Minibinder edits against a bacteriocin immunity protein

The target is a bacteriocin immunity protein from Lactobacillales.

Target sequence: MGKLKWFSGGKERKVDASLLIEELLIDLKDDSTKKPLEEVLMHFKEELKLGKSSTPFILSRFNLAVSKVLKDNQISLTDSQTEALKKIRDLSHIRYGF

Starting binder sequence: VYELIVAYQYRLERMLQRAGMSEAEHARALQLLNAAVLRVQLRAAREGVSEEELKARLTRAQERVIARVRRYIEARRRSQ

In silico complex, binder last:
């Protein structure tokens, strides 16, 4: 049997993703030029809290929404912000699908 | 294109929820869908196709994944 890393505890991933999103929101505080990204982050923090969708689907939609908002608004991320987003992607197991 | 991809993710999720699939099965099905989307996007970028052609290719690829997952659900039910 192969090991399926995306299979491990969804509750633990939900908590980790929520914490990383909160860190990113704190980092974006006072940067009104990135307000559209902040709005996406707040939306997905709420989705994780409510849990109406499974964590894999929430995180997949999160990654899509972040990519779209960065492109549409021509937002450049700091190295710290880029690293935070990479950590969230790692939780989603989407990294294995790219 | 974003809206098309998101719509299929919701459709796939609802199908899996209705069938009572496990979280692991949700993750596997989603990975299949995302891999199909990525493959289409990479080929379309190399060919320089229009947005309309990209949407058509994405629709066809995602419909094939939906059909494949539906068959998996049906086959699993029969073997139980």

All structures and outcomes described here are computed predictions, not measurements.

Step 1 combines Y2Q, E13I, H26F and A27M and ranks far lower than the starting design. Beforehand, Y2 on binder helix 1 lies against target L64, A65 and K68, while E13 hydrogen-bonds to the target's S53–S54 loop and forms a salt bridge with its R61. On helix 2, H26 and A27 meet target F57 and P56, respectively. The variant cannot be placed reliably, and no single edit can be blamed.

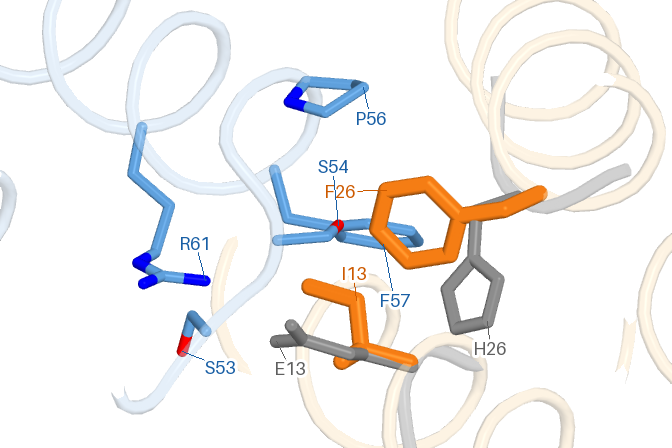
E13I and H26F overlaid on the earlier pose, with old side chains gray, new ones orange, and target S53, S54, P56, F57 and R61 blue. Each close-up shows one of several predicted models, with close polar atoms joined by dashes; the text goes by what most predictions agree on, which may be fewer bonds.

Step 2, Y2Q with A27V, also ranks far lower and leaves the binding mode uncertain. Glutamine may be a poor substitute for an aromatic ring against target L64, A65 and K68, though branched valine beside target P56 could also contribute.

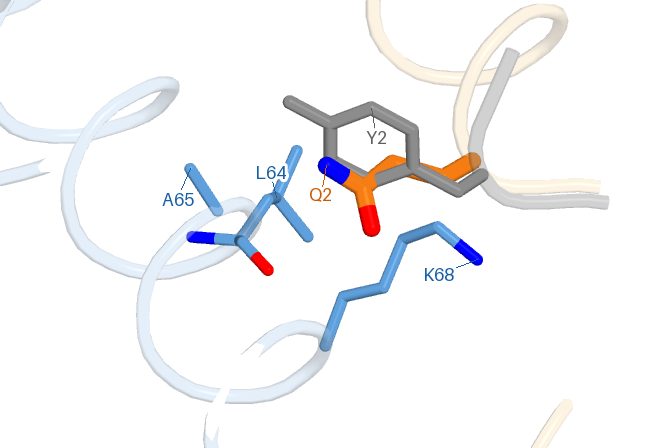
Y2Q beside target L64, A65 and K68.

In step 3, R28G and Q31S leave the ranking about the same and are not kept. Neither helix 2 position holds a steady target contact before or after.

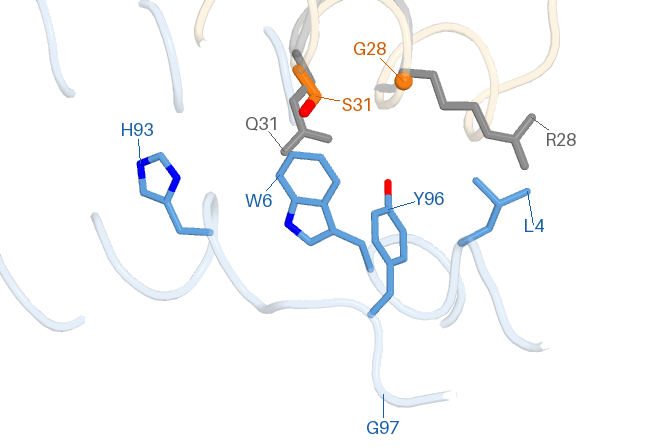
Q31S and R28G with target W6, H93 and Y96.

Step 4 pairs E23V with N34Q and ranks higher, becoming the best design so far. On helix 2, position 23 trades target P56 for Y96, whose ring plausibly suits nonpolar valine, and Q34 preserves the hydrogen bond to target S60. The pair improves the design even though binder E13 loses its salt bridge.

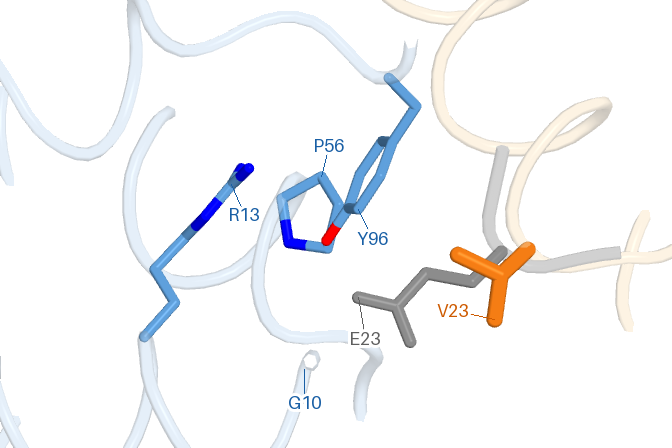
E23V among target G10, R13, P56 and Y96.

Q9L and A27G, in step 5, rank about level with that design and are set aside. On helix 1, leucine gives up a hydrogen bond to target S60 but rests against target F57, S60 and R61. Glycine loses most of alanine's contact with target W6 and Y96, so the effects may cancel.

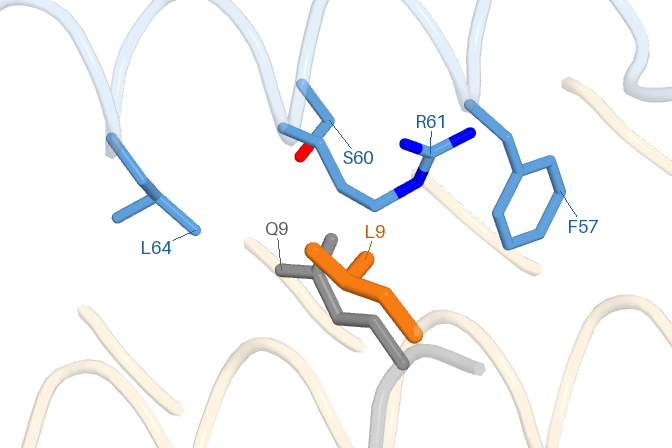
Q9L beside target F57, S60, R61 and L64.

Step 6 repeats Q9L and A27G with A24G and L30A, and ranks higher; all four carry forward. L9 sits as in step 5, and the smaller A30 keeps target P56 and F57 but leaves S60. G24 grazes the target's C-terminal tail, binder R28 gains target F98, and binder Q34 loses its hydrogen bond. The comparison with step 5 points to A24G, L30A or both, perhaps because smaller side chains let helix 2 settle differently.

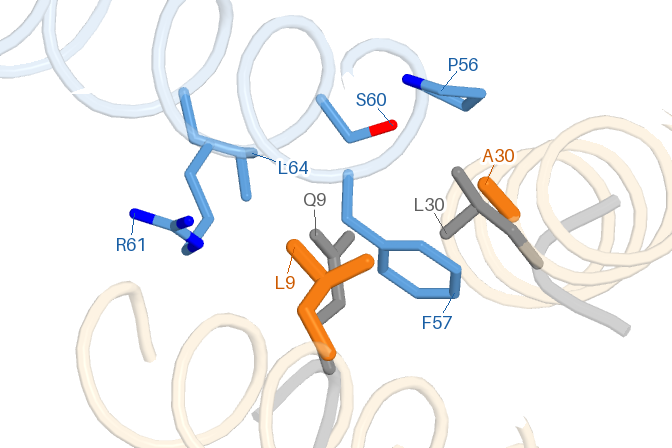
Q9L and L30A with target P56, F57, S60 and R61.

With Y2D, L16R, V23L and G27L, step 7 ranks far lower and yields no dependable pose. Charges replace binder Y2, beside target L64, and binder L16, against target F57. The cost of burying them is a plausible cause, although the new leucines may matter too.

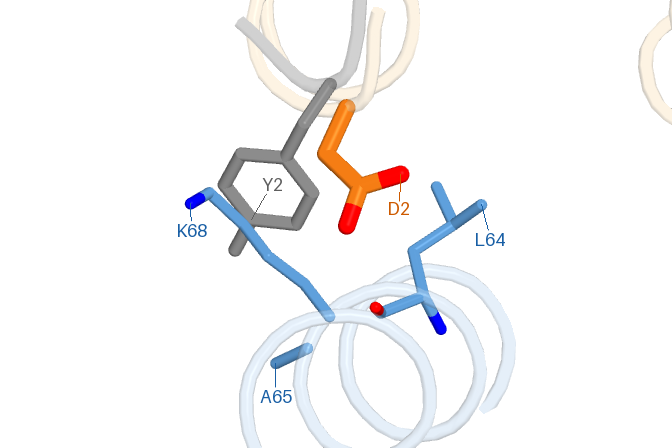
Y2D overlaid on the earlier pose, near target L64, A65 and K68.

Step 8 makes Y10W and E13S on helix 1, with essentially no change in rank, and neither is retained. Tryptophan stays against target R61 without tyrosine's hydrogen bond. Serine still touches target F57 but drops the hydrogen bonds to the S53–S54 loop, while binder V23 gains target F7. Those bonds appear dispensable in this combination.

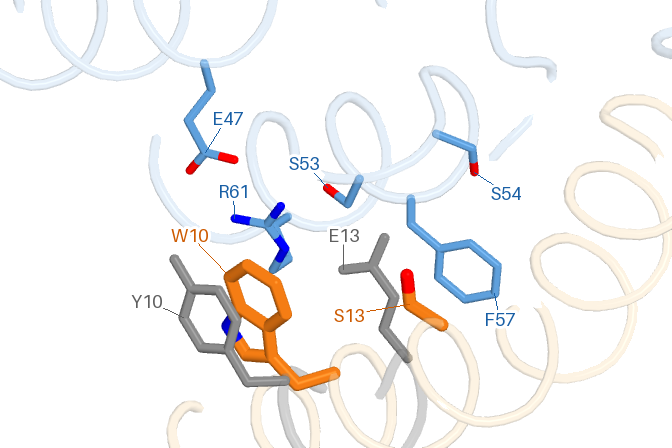
E13S and Y10W with target S53, S54, F57 and R61.

Step 9, comprising L9E, Y10G, E13G and L16M, ranks far lower. These helix 1 positions previously cover target F57 and R61, and the variant has no reliable placement. Glycines probably remove packing and loosen the helix, while glutamate puts a charge beside an aromatic ring.

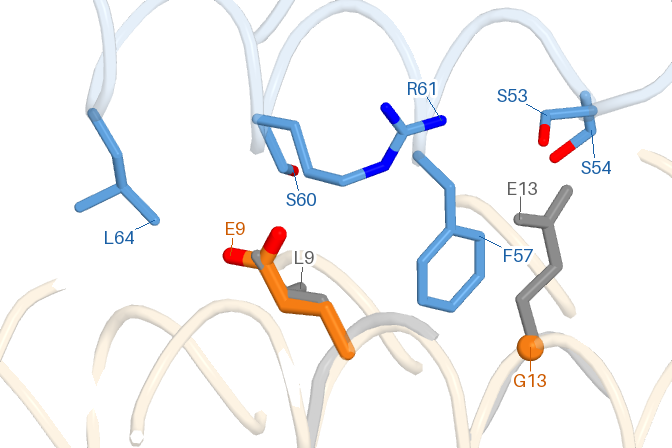
L9E and E13G overlaid on the earlier pose, near target S53, F57, S60 and R61.

Step 10 introduces I5L, Q17M, V23E and G27W and ranks higher, giving a new best design so far. The pose shifts. Where G27 only brushes target P56 and Y96, tryptophan reaches target R13, T55, P56, L91 and S92. The restored E23 hydrogen-bonds to the backbone of target G10, M17 exchanges a backbone hydrogen bond at target K52 for packing against S53, and L5 keeps target L64. Binder R28 leaves target F98. The broad indole ring is a likely contributor, but its effect is not isolated.

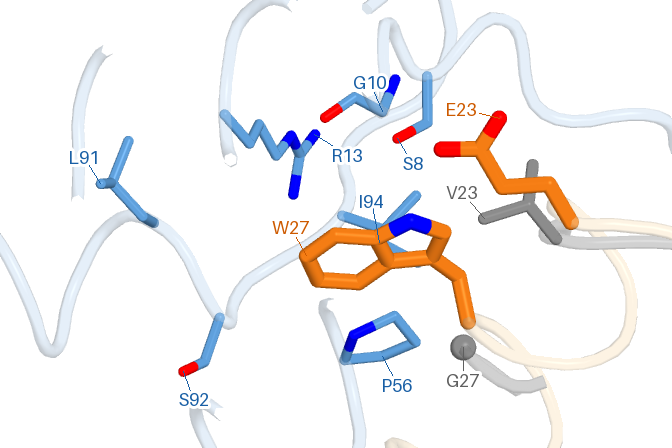
G27W and V23E among target G10, R13, P56, L91 and S92.

E13L and H26L rank far lower in step 11, with no trustworthy pose. Both original side chains touch target F57 and hydrogen-bond to the neighbouring serine loop. Leucine cannot make those bonds, which may leave the loop's polar groups without partners.

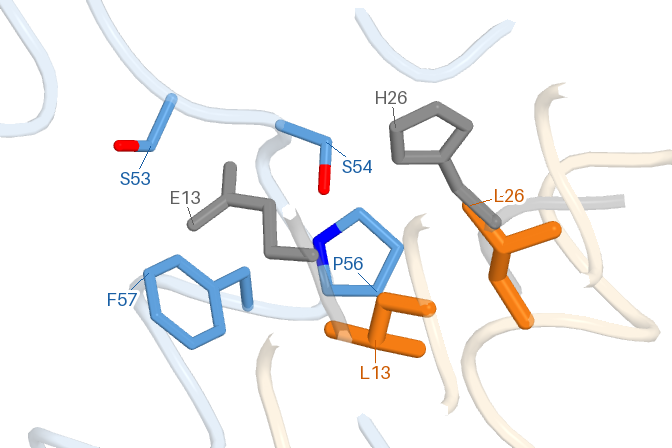
E13L and H26L beside target S53, S54, P56 and F57.

Step 12 applies L9I, L16I, H26F and Q31K and ranks far lower. The isoleucines keep the leucines' partners, F26 loses the hydrogen bond to target S54, and K31 has no steady contact. In a shifted pose, binder Q34 gains target I94 and R95, but binder M17, W27 and A30 lose target S53, L91 and P56, respectively. These losses, or isoleucine's weaker helix preference, may explain the drop.

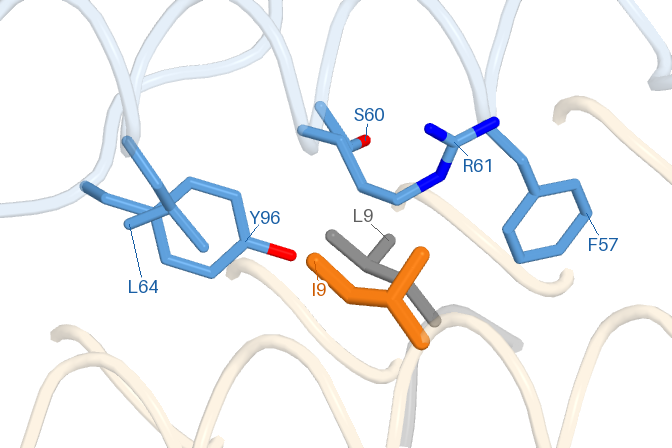
L9I with target F57, S60, R61 and L64.

In step 13, L5I, Y10E, G24A and W27A rank far lower. Position 5 keeps target L64 and A24 gains target Y96, but E10 loses target R61 despite its complementary charge, and A27 retains only target P56. The pose moves and binder H26 loses its hydrogen bond. Removing the aromatic surfaces is a likely cause.

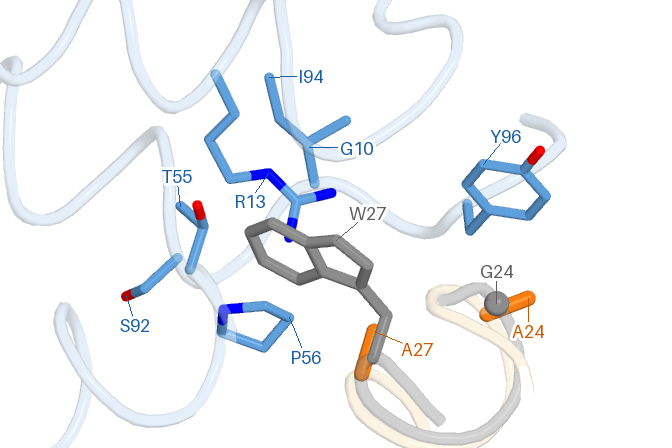
W27A and G24A among target R13, T55, P56, S92 and Y96.

Step 14 brings Y2L, L12F, E13Q and E23R, and the design ranks far lower. F12 keeps target F57 and Q13 still bonds to the serine loop, but the pose shifts, L2 misses target A65, and binder M17 leaves target S53. R23 loses the bond to target G10 and may be repelled by target K11 and R13.

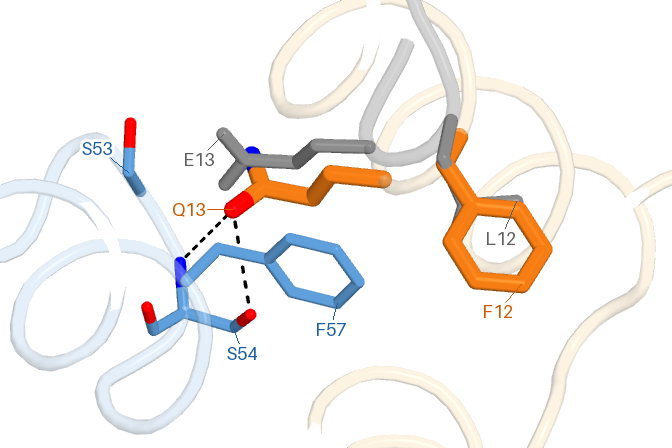
E13Q and L12F beside target S53, S54 and F57.

The ranking is about unchanged by E25L and R76E in step 15, and they are not adopted. Neither position, on helices 2 and 3 respectively, engages the target consistently, and binder W27's loss of target L91 appears tolerable.

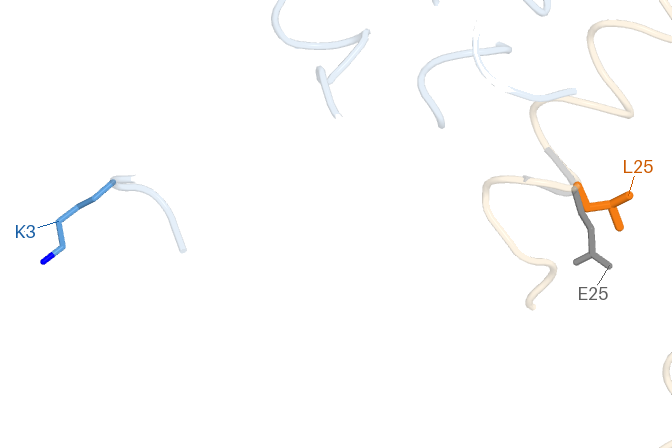
E25L with target K3.

Step 16 combines E13R, Q34L, Y72L and R76N and ranks far lower, without a credible pose. Beforehand, Q34 only skims target H93 and the helix 3 positions make no lasting contact. Suspicion therefore falls on E13R, which puts a long, positive side chain near target R61, though effects on the binder's fold remain possible.

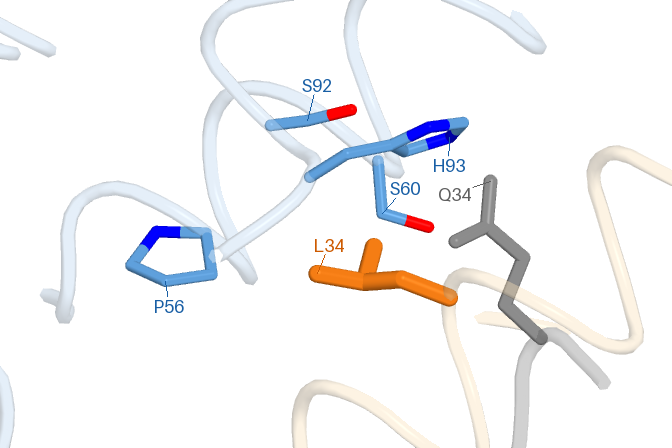
Q34L with target P56, S60, S92 and H93.

E13I with E25G, in step 17, ranks far lower. Isoleucine keeps target F57 but loses the serine loop. As the pose shifts, binder L12 and L16 leave F57 and Y2 leaves target A65, while Y10 gains F57 and W27 gains target L59. Because serine is tolerated at position 13 in step 8, a branched, nonpolar group may be the problem more than the missing bonds. G25 contacts nothing steadily but could weaken helix 2.

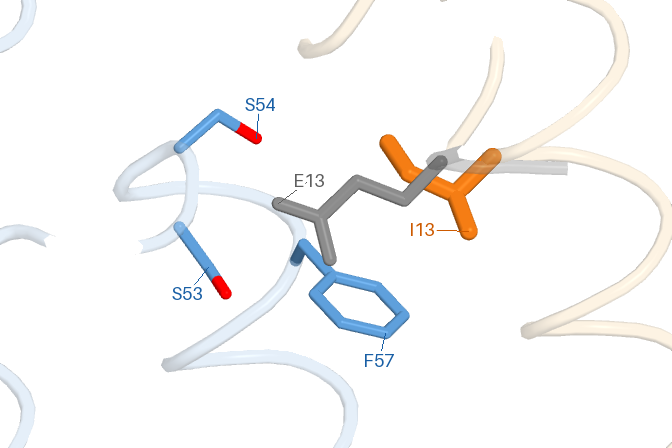
E13I beside target S53, S54 and F57.

The best design overall comes from step 10. It ranks far higher than the start, has a confidently predicted interface, and carries I5L, Q9L, Q17M, A24G, A27W, L30A and N34Q.

Final binder sequence: VYELLVAYLYRLERMLMRAGMSEGEHWRAAQLLQAAVLRVQLRAAREGVSEEELKARLTRAQERVIARVRRYIEARRRSQ

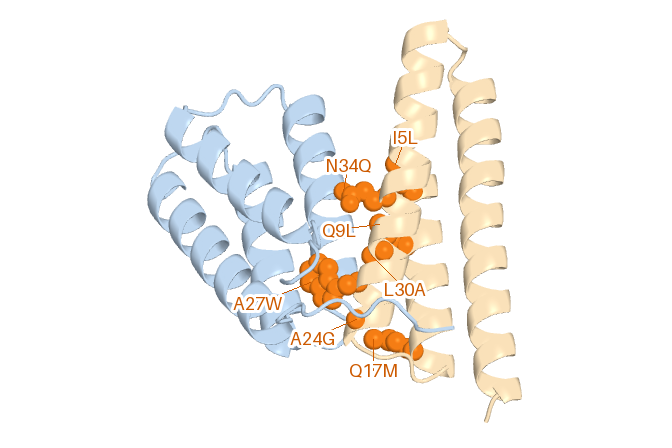
The final complex, with the target pale blue, the binder pale orange, and side chains that differ from the start as orange spheres.

The predictions favor a binder that surrounds target F57 with the nonpolar L9, L12, L16 and a small A30, covers target L64 with Y2 and L5, and sets an aromatic residue at position 10 against target R61. They also favor a large aromatic at position 27, between target R13, P56 and S92. Polar partners suit the edges: E13 and H26 at the target's serine loop, with M17 packed alongside, and E23 at the backbone of target G10. These preferences are inferred from grouped edits. On that evidence, the changes to avoid are nonpolar or positive residues at binder position 13, nonpolar replacements for H26, charges at 9 or 16, and loss of the rings at 2, 10 or 27.